# Nanobody substitutions at the surface of an alphaproteobacterial toxin

The target is a toxin from Alphaproteobacteria, possibly a single domain of a larger protein, and the binder is a nanobody.

Target sequence: MKALLLTPKARSDIEGIWDYTVDNWGINQAEVYITAIQKALEGLADSSTISQSAESIRKNYRKTIVGSHTVFFKETNAAIEVVRILHHRMSLARL

Starting nanobody: QVQLVESGGGLVQPGGSLRLSCAASGFTSRHYTMNWVRQPPGKGLEWVSAINHDGSSTYYADSVEGRFTIIRDNDKKMVYLQMTSLKTEDTAVYYCARVPGGSPILILAFLDPEGQGTQVTVSS

Predicted structure:
């Protein structure tokens, strides 16, 4: 199992997703959603989550989709580094 | 700006009591599970306790269960750790930490300290 690392921006993205979903869906539904994100991140670290190349966006980037969000990350032999978690409506310039 | 400010630490004898405080600002604290973690001298971070968003569920590490009580006051944006029957192994810098979620689903990166912590020293 690789180390799972979050950049400061990825941490902020998760916090924003959480606050938004609590405000709009209530805490129970928000918890279901954040748990799905957490499980997808854990699956990247143990290779159980399927991901795709995102090299067309940035060199060495990979991506996976969870609900309405795309997780962008880099992978080394030792670690999964989550760079951003962006809603599919958001501009990719935010990468 | 997110701030978590820990206070209430000090020097106490074994068997003594302390109450730690965590003042939260710069985020919607009532959305978050709040945690206490500690760093004993020369060791890594150790999870201590968690309280869900509305205080209805509390969780404790085995080493502190029965001796520590976590409490939150969402109106004042405060989290407390009431510590009793303190032991020398409780000596550490104590930090509060926020985690997205209504229950203690722990992603290790979220338990990293954001504040300065408060020193608790239990010694004869």

Residues are numbered sequentially along each chain. The site on the toxin is mostly helical, with one stretch bearing Arg11, Ile14, Glu15, Trp18, Asp19 and Val22, and another bearing Ile27, Glu31, Ile34, Thr35, Gln38, Lys39, Leu41 and Glu42. The strand residues Leu4 and Leu6 complete it.

All structures and binding outcomes here are predictions, with no experimental measurement behind them. Each variant is made from, and compared with, the best design so far, and every substitution is in the nanobody.

## Serine 103 to arginine

Ser103, in the third binding loop (CDR3), only grazes target Glu31. With arginine in its place, predicted binding is essentially unchanged. The longer side chain lies against target Gln38, apparently to little benefit, and the starting design is retained.

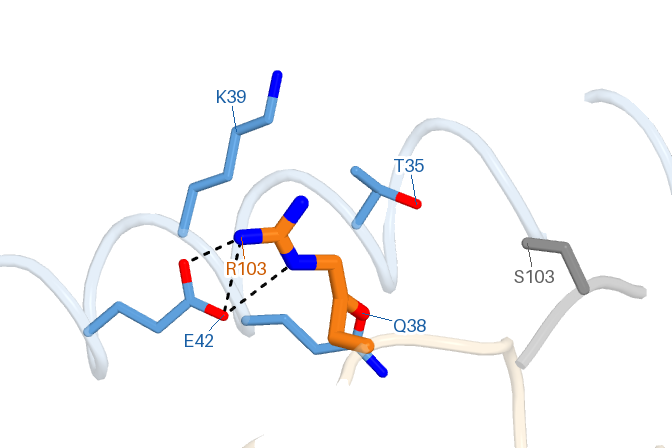
Serine 103 to arginine, with the old binder laid onto the new pose, shows the old side chain in gray, the new in orange and target Thr35, Gln38, Lys39 and Glu42 in blue. Here and below, any dashes link polar atoms that lie close in one sampled model; the discussion ignores those that don't recur across predictions.

## Tyrosine 32 to phenylalanine, glycine 102 to methionine, isoleucine 107 to leucine

Tyr32, in the first binding loop (CDR1), rests against target Trp18 and Asp19 and hydrogen-bonds to the latter. Gly102 brushes target Glu31, and Ile107 contacts target Gln38. The predicted effect of replacing all three is negative. The variant cannot be placed reliably on the toxin; loss of the tyrosine hydroxyl is one possible cause.

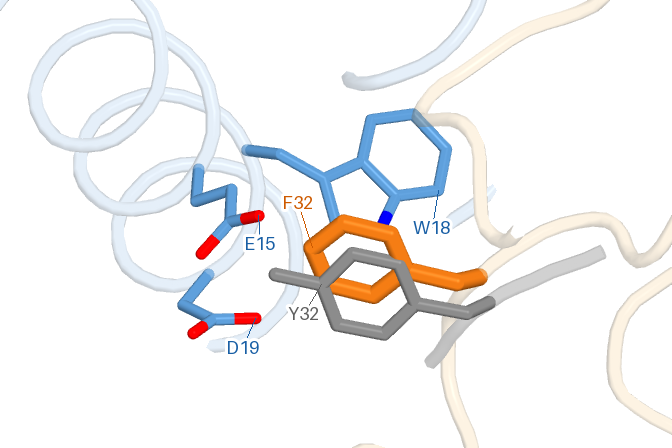
Tyrosine 32 to phenylalanine is shown beside target Glu15, Trp18 and Asp19.

## Isoleucine 107 to serine

A small polar residue replaces the hydrophobic Ile107, which lies against target Gln38. Predicted binding is improved, and Ser107 is carried forward.

The serine itself only skims target Glu42, but the surrounding loop resettles. Pro100 gains contact with target Glu15 and a backbone hydrogen bond to target Gln38, Ala109 shifts from target Leu6 to Leu4, and Phe110 leaves target Arg11. Removing the bulky isoleucine may free the glutamine's amide for a polar partner.

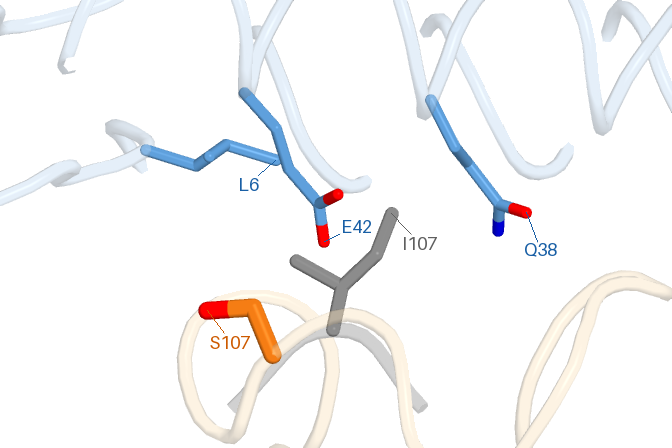
Isoleucine 107 to serine is shown with target Leu6, Gln38 and Glu42.

## Phenylalanine 110 to methionine

Phe110 now sits among target Leu4, Leu6, Gln38, Leu41 and Glu42. Methionine leaves computed binding about level and is not adopted. It contacts target Ile14 instead, while Pro100 loses its hydrogen bond to target Gln38. The new hydrophobic contact may offset these losses.

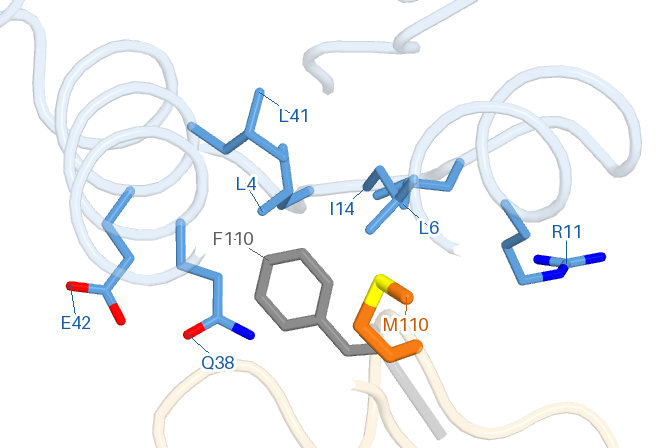
Phenylalanine 110 to methionine appears among target Leu4, Leu6, Ile14, Gln38, Leu41 and Glu42.

## Histidine 31 to aspartate

His31 makes a backbone hydrogen bond to target Trp18 and leans on target Val22. When it becomes aspartate, computed binding goes down. The backbone bond survives, but the valine contact is lost and the carboxylate lies near target Asp23, which probably repels it.

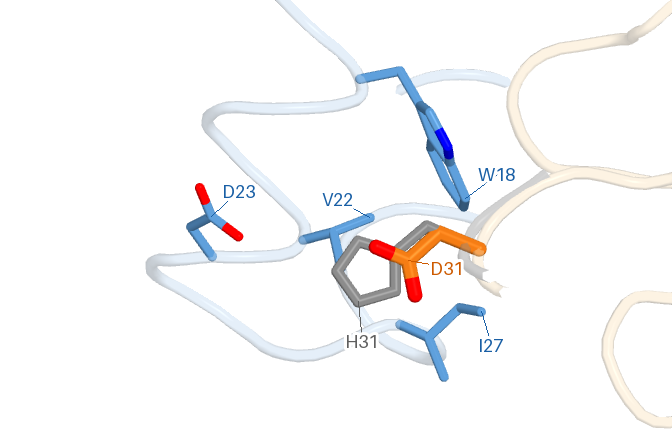
Histidine 31 to aspartate is drawn with target Trp18, Val22, Asp23 and Ile27.

## Glycine 101 to tyrosine, leucine 106 to glutamine, alanine 109 to tryptophan

Gly101 lightly touches target Trp18, Glu31 and Ile34, whereas Leu106 has no consistent partner. Ala109 contacts target Leu4 and forms a backbone hydrogen bond to target Arg11. With the three substitutions, predicted binding is greatly reduced, and no dependable pose emerges. Large rings replacing two very small residues could crowd the interface, although their effects cannot be separated.

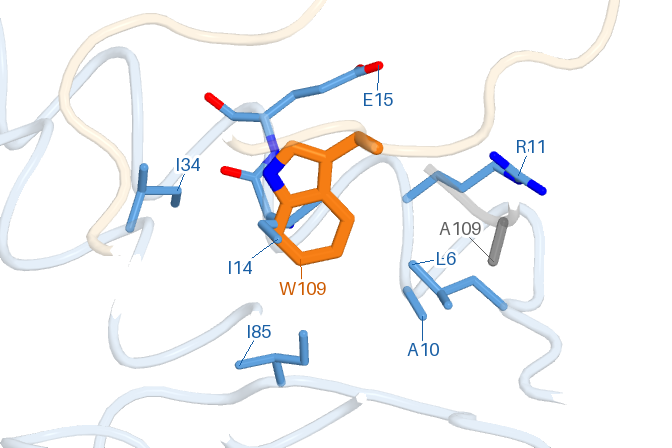
Alanine 109 to tryptophan, laid onto the earlier pose, is shown near target Leu6, Arg11, Ile14 and Ile34.

## Tyrosine 32 to methionine, leucine 106 to lysine, phenylalanine 110 to aspartate

Tyr32 engages target Trp18 and Asp19, Leu106 makes no lasting contact, and Phe110 covers the target's leucine patch of Leu4, Leu6 and Leu41. This variant is far inferior by the score, and its placement is uncertain. A carboxylate would plausibly suit neither the leucines nor neighbouring target Glu42, and methionine cannot reproduce the tyrosine's hydrogen bond.

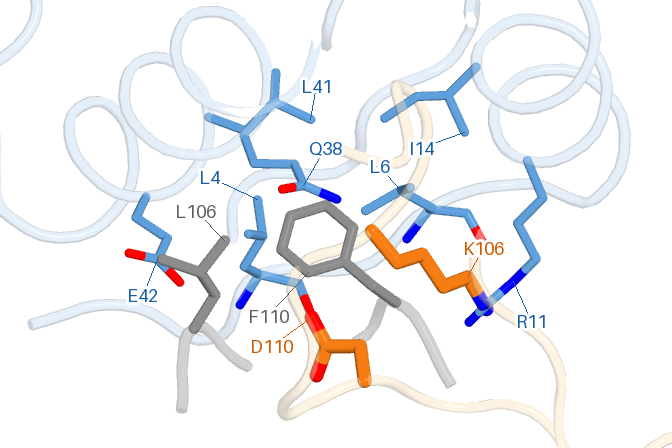
Phenylalanine 110 to aspartate and leucine 106 to lysine are laid onto the earlier pose, with target Leu4, Leu6, Leu41 and Glu42.

## Tyrosine 32 to phenylalanine, proline 100 to phenylalanine, glycine 101 to serine

All three original residues border target Trp18. Tyr32 also bonds to target Asp19, while Pro100 touches target Glu15 and has its backbone bond to target Gln38. The predicted effect is strongly negative. Without a trustworthy pose the cause remains open, but replacing proline removes a backbone restraint that may help shape CDR3.

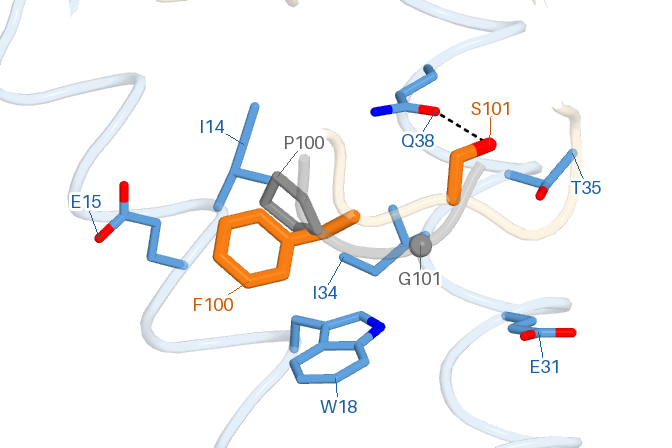
Proline 100 to phenylalanine and glycine 101 to serine appear with target Glu15, Trp18, Glu31, Ile34 and Gln38.

## Tyrosine 32 to phenylalanine, glycine 102 to alanine, aspartate 112 to asparagine

These conservative substitutions affect Tyr32, bonded to target Asp19; Gly102, with a backbone hydrogen bond to target Glu31; and Asp112, which lies against target Arg11. Predicted binding is reduced, and the complex is poorly defined. Losing the hydroxyl, the glycine's flexibility or the negative charge beside the arginine could each contribute.

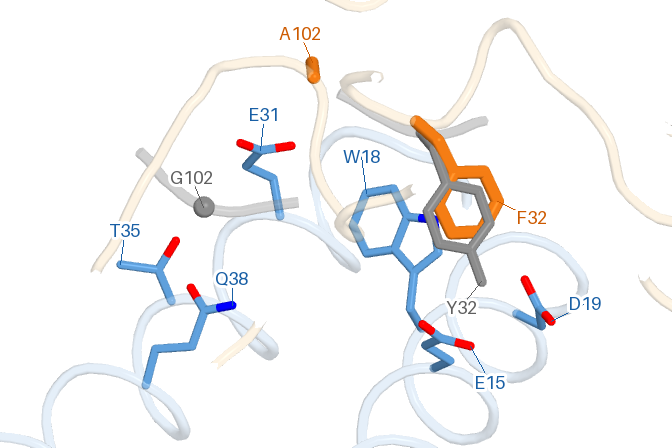
Tyrosine 32 to phenylalanine and glycine 102 to alanine are drawn with target Trp18, Asp19, Glu31 and Thr35.

## Serine 103 to arginine, alongside Ser107

In the best design so far, Ser103 has no persistent contact with the toxin. On substituting arginine, computed binding goes up, and Arg103 is kept. It only brushes target Glu31 and Thr35, so direct contacts explain little, though attraction to the nearby acidic surface may help. The same substitution is neutral alongside Ile107, suggesting that its value depends on how the loop sits.

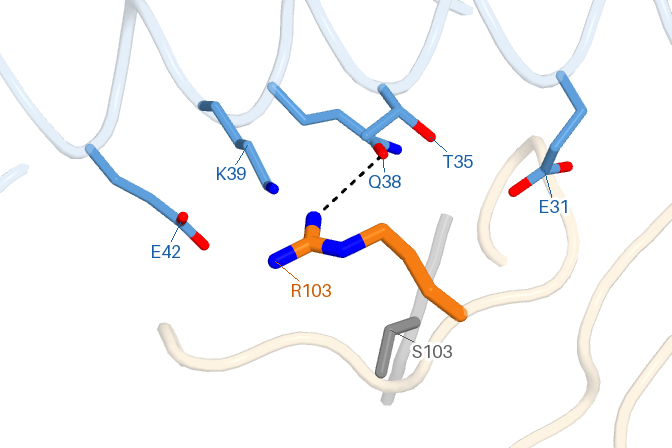
Serine 103 to arginine is shown with target Glu31, Thr35, Gln38, Lys39 and Glu42.

## Phenylalanine 110 to methionine, alongside Arg103

Here Phe110 reaches the target's leucine patch as well as its Ile14, Gln38 and Glu42. The modelled interface deteriorates with methionine, which retains only target Ile14. Leu106 gains contact with target Gln38, but Gly102 loses its bond to target Glu31 and Ala109 leaves target Leu4. Vacating the leucine patch seems to go uncompensated in this setting.

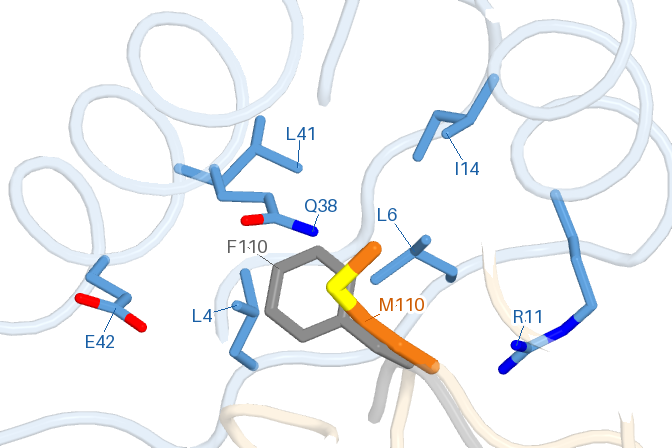
Phenylalanine 110 to methionine is drawn against target Leu4, Leu6, Ile14 and Leu41.

## Glycine 101 to lysine

Gly101 lies just within reach of target Trp18, Glu31 and Ile34. Lysine here sends computed binding sharply down and leaves no credible pose. Although it could in principle pair with the glutamate, the position probably requires glycine's small size or backbone freedom, consistent with the earlier variants containing tyrosine or serine.

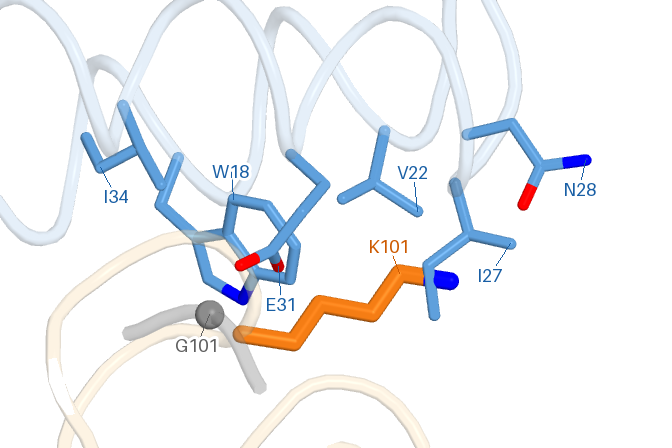
Glycine 101 to lysine, laid onto the earlier pose, appears near target Trp18, Ile27, Glu31 and Ile34.

## Alanine 109 to valine

Ala109 rests its methyl group on target Leu4. With valine, the modelled interface deteriorates markedly. The side chain moves to target Leu6, Phe110 loses target Leu4, and Pro100 loses its contact with target Glu15 and its bond to target Gln38. Glu114 gains a salt bridge to target Arg11, but that arginine is now also close to the binder's like-charged Arg98. Branching next to the backbone may displace the loop.

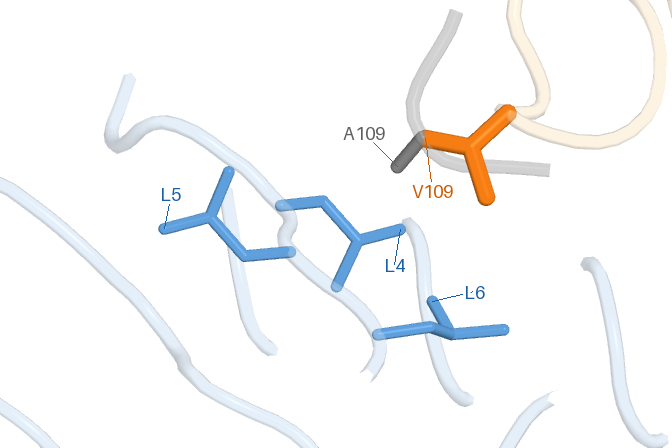
Alanine 109 to valine is shown beside target Leu4, Leu5 and Leu6.

## Arginine 103 to lysine

Arg103 makes glancing contact with target Glu31 and Thr35, and lysine preserves its charge. The variant is inferior by the score. Lysine grazes only target Glu31, and the bond from Pro100 to target Gln38 disappears. Charge alone thus seems insufficient; arginine's reach or broad guanidinium group may matter.

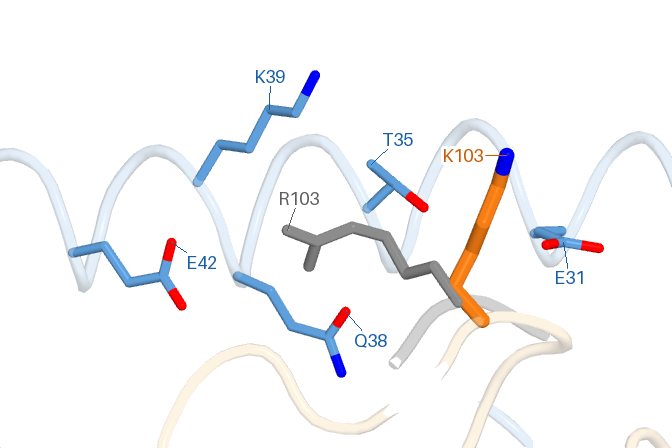
Arginine 103 to lysine appears with target Glu31, Thr35, Gln38 and Glu42.

## Histidine 31 to valine, alanine 109 to tyrosine, phenylalanine 110 to methionine

His31 contacts target Trp18 and Val22, Ala109 touches target Leu4, and Phe110 spans the target's leucine patch and Ile14. Predicted binding is greatly improved, and all three substitutions are carried forward.

Tyr109 lies against target Leu4, Leu6 and Glu42, hydrogen-bonding to that glutamate and to the backbone of target Gln38. Met110 contacts target Ile14, while Val31 preserves the backbone bond to target Trp18 and the contact with target Val22. Tyrosine appears to take over much of the surface that phenylalanine vacates while adding polar bonds, which would explain why methionine is now accommodated. No substitution can be credited alone, however.

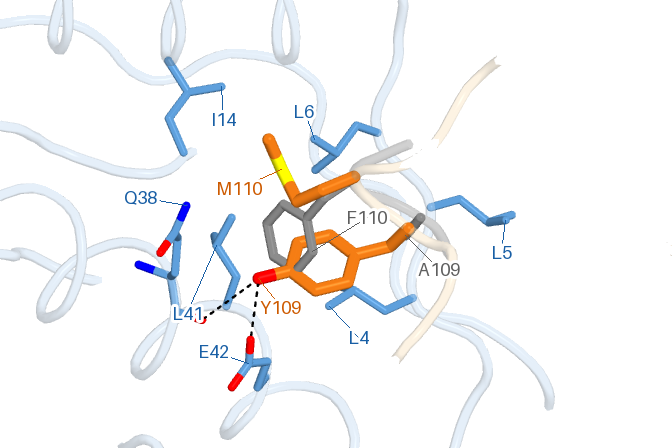
Alanine 109 to tyrosine and phenylalanine 110 to methionine are shown with target Leu4, Leu6, Ile14, Gln38 and Glu42.

## Arginine 98 to asparagine

Arg98, at the base of CDR3, forms a salt bridge with target Glu15. The predicted effect of asparagine is strongly negative, with no well-defined complex. A short, neutral side chain cannot maintain the charge pair, which probably anchors this end of the loop.

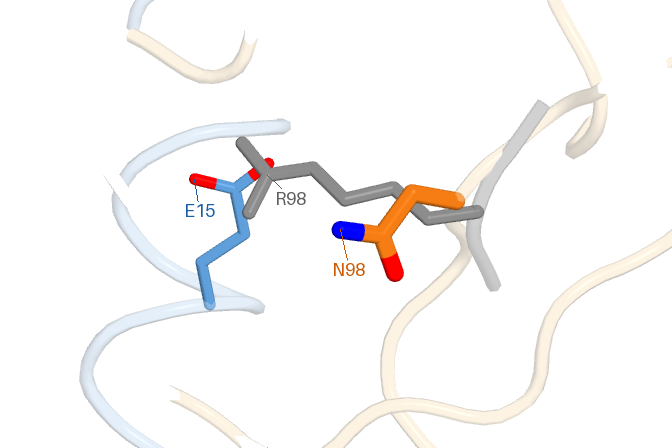
Arginine 98 to asparagine is drawn with target Glu15.

## Tyrosine 32 to phenylalanine, glycine 101 to threonine, methionine 110 to proline

Tyr32 engages target Trp18 and Asp19, Gly101 skims target Trp18, Glu31 and Ile34, and Met110 contacts target Ile14. Computed binding goes down steeply, and the pose is unresolved. Replacing the glycine may suffice to explain this, although the missing hydroxyl and proline's backbone constraint could also contribute.

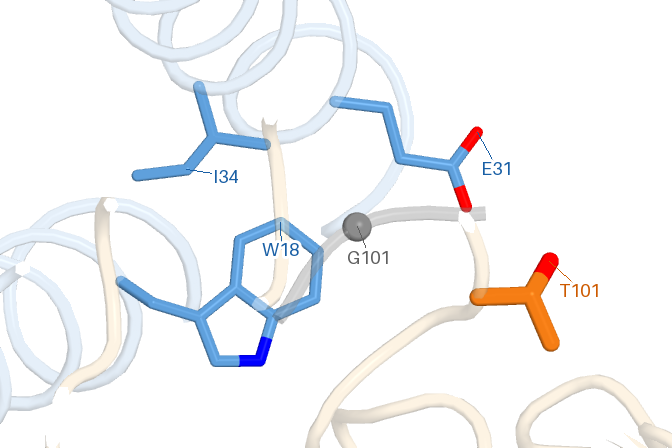
Glycine 101 to threonine, laid onto the earlier pose, is shown with target Trp18, Glu31 and Ile34.

## Valine 31 to leucine

Val31 has a backbone bond to target Trp18 and rests on target Val22. With the slightly larger leucine, predicted binding is greatly reduced. Both interactions persist, and the only loss is between Asp112 and target Arg11, so the contacts do not account for the size of the effect.

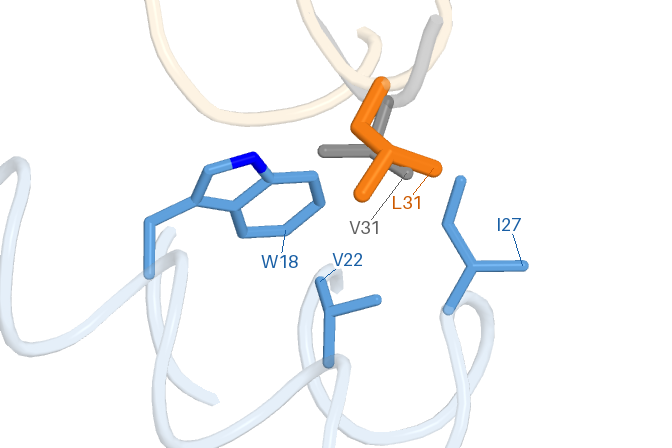
Valine 31 to leucine appears beside target Trp18, Val22 and Ile27.

## The resulting design and what the toxin favors

The best design overall combines Val31, Arg103, Ser107, Tyr109 and Met110. Its predicted binding is far better than that of the starting nanobody, and its interface is modelled with confidence.

Final nanobody: QVQLVESGGGLVQPGGSLRLSCAASGFTSRVYTMNWVRQPPGKGLEWVSAINHDGSSTYYADSVEGRFTIIRDNDKKMVYLQMTSLKTEDTAVYYCARVPGGRPILSLYMLDPEGQGTQVTVSS

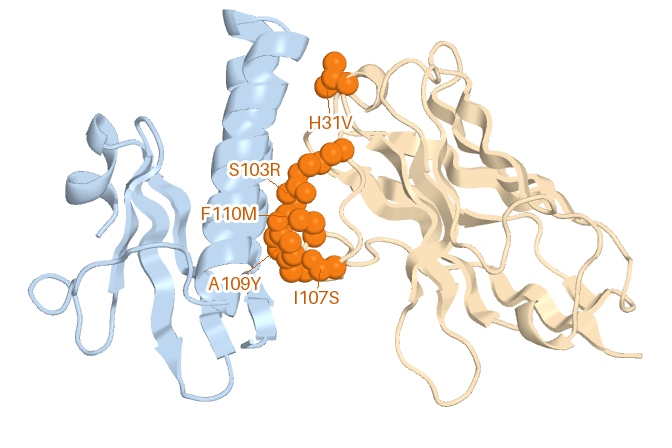
The whole final complex is shown with the target in pale blue, the binder in pale orange and side chains that differ from the start as orange spheres.

The predictions favor an aromatic ring over target Leu4 and Leu6, in the best case Tyr109, which also bonds to target Gln38 and Glu42, paired with Met110 on target Ile14. Around target Trp18, they favor a compact Val31, Tyr32 bonded to target Asp19, and Pro100 followed by Gly101, although Tyr32 and Pro100 are never varied alone. A small serine at binder position 107 appears to let the loop backbone bond to target Gln38, and the unvaried His53 covers target Ile27.

Complementary charges surround these contacts in the final model: Arg98 pairs with target Glu15, Arg103 with target Glu42, and Asp112 with target Arg11. In the binder, the predictions argue against adding a side chain at 101, removing the charge at 98, placing aspartate or leucine at 31, valine at 109 or lysine at 103, and giving up the ring at 110 unless another covers the target's leucines.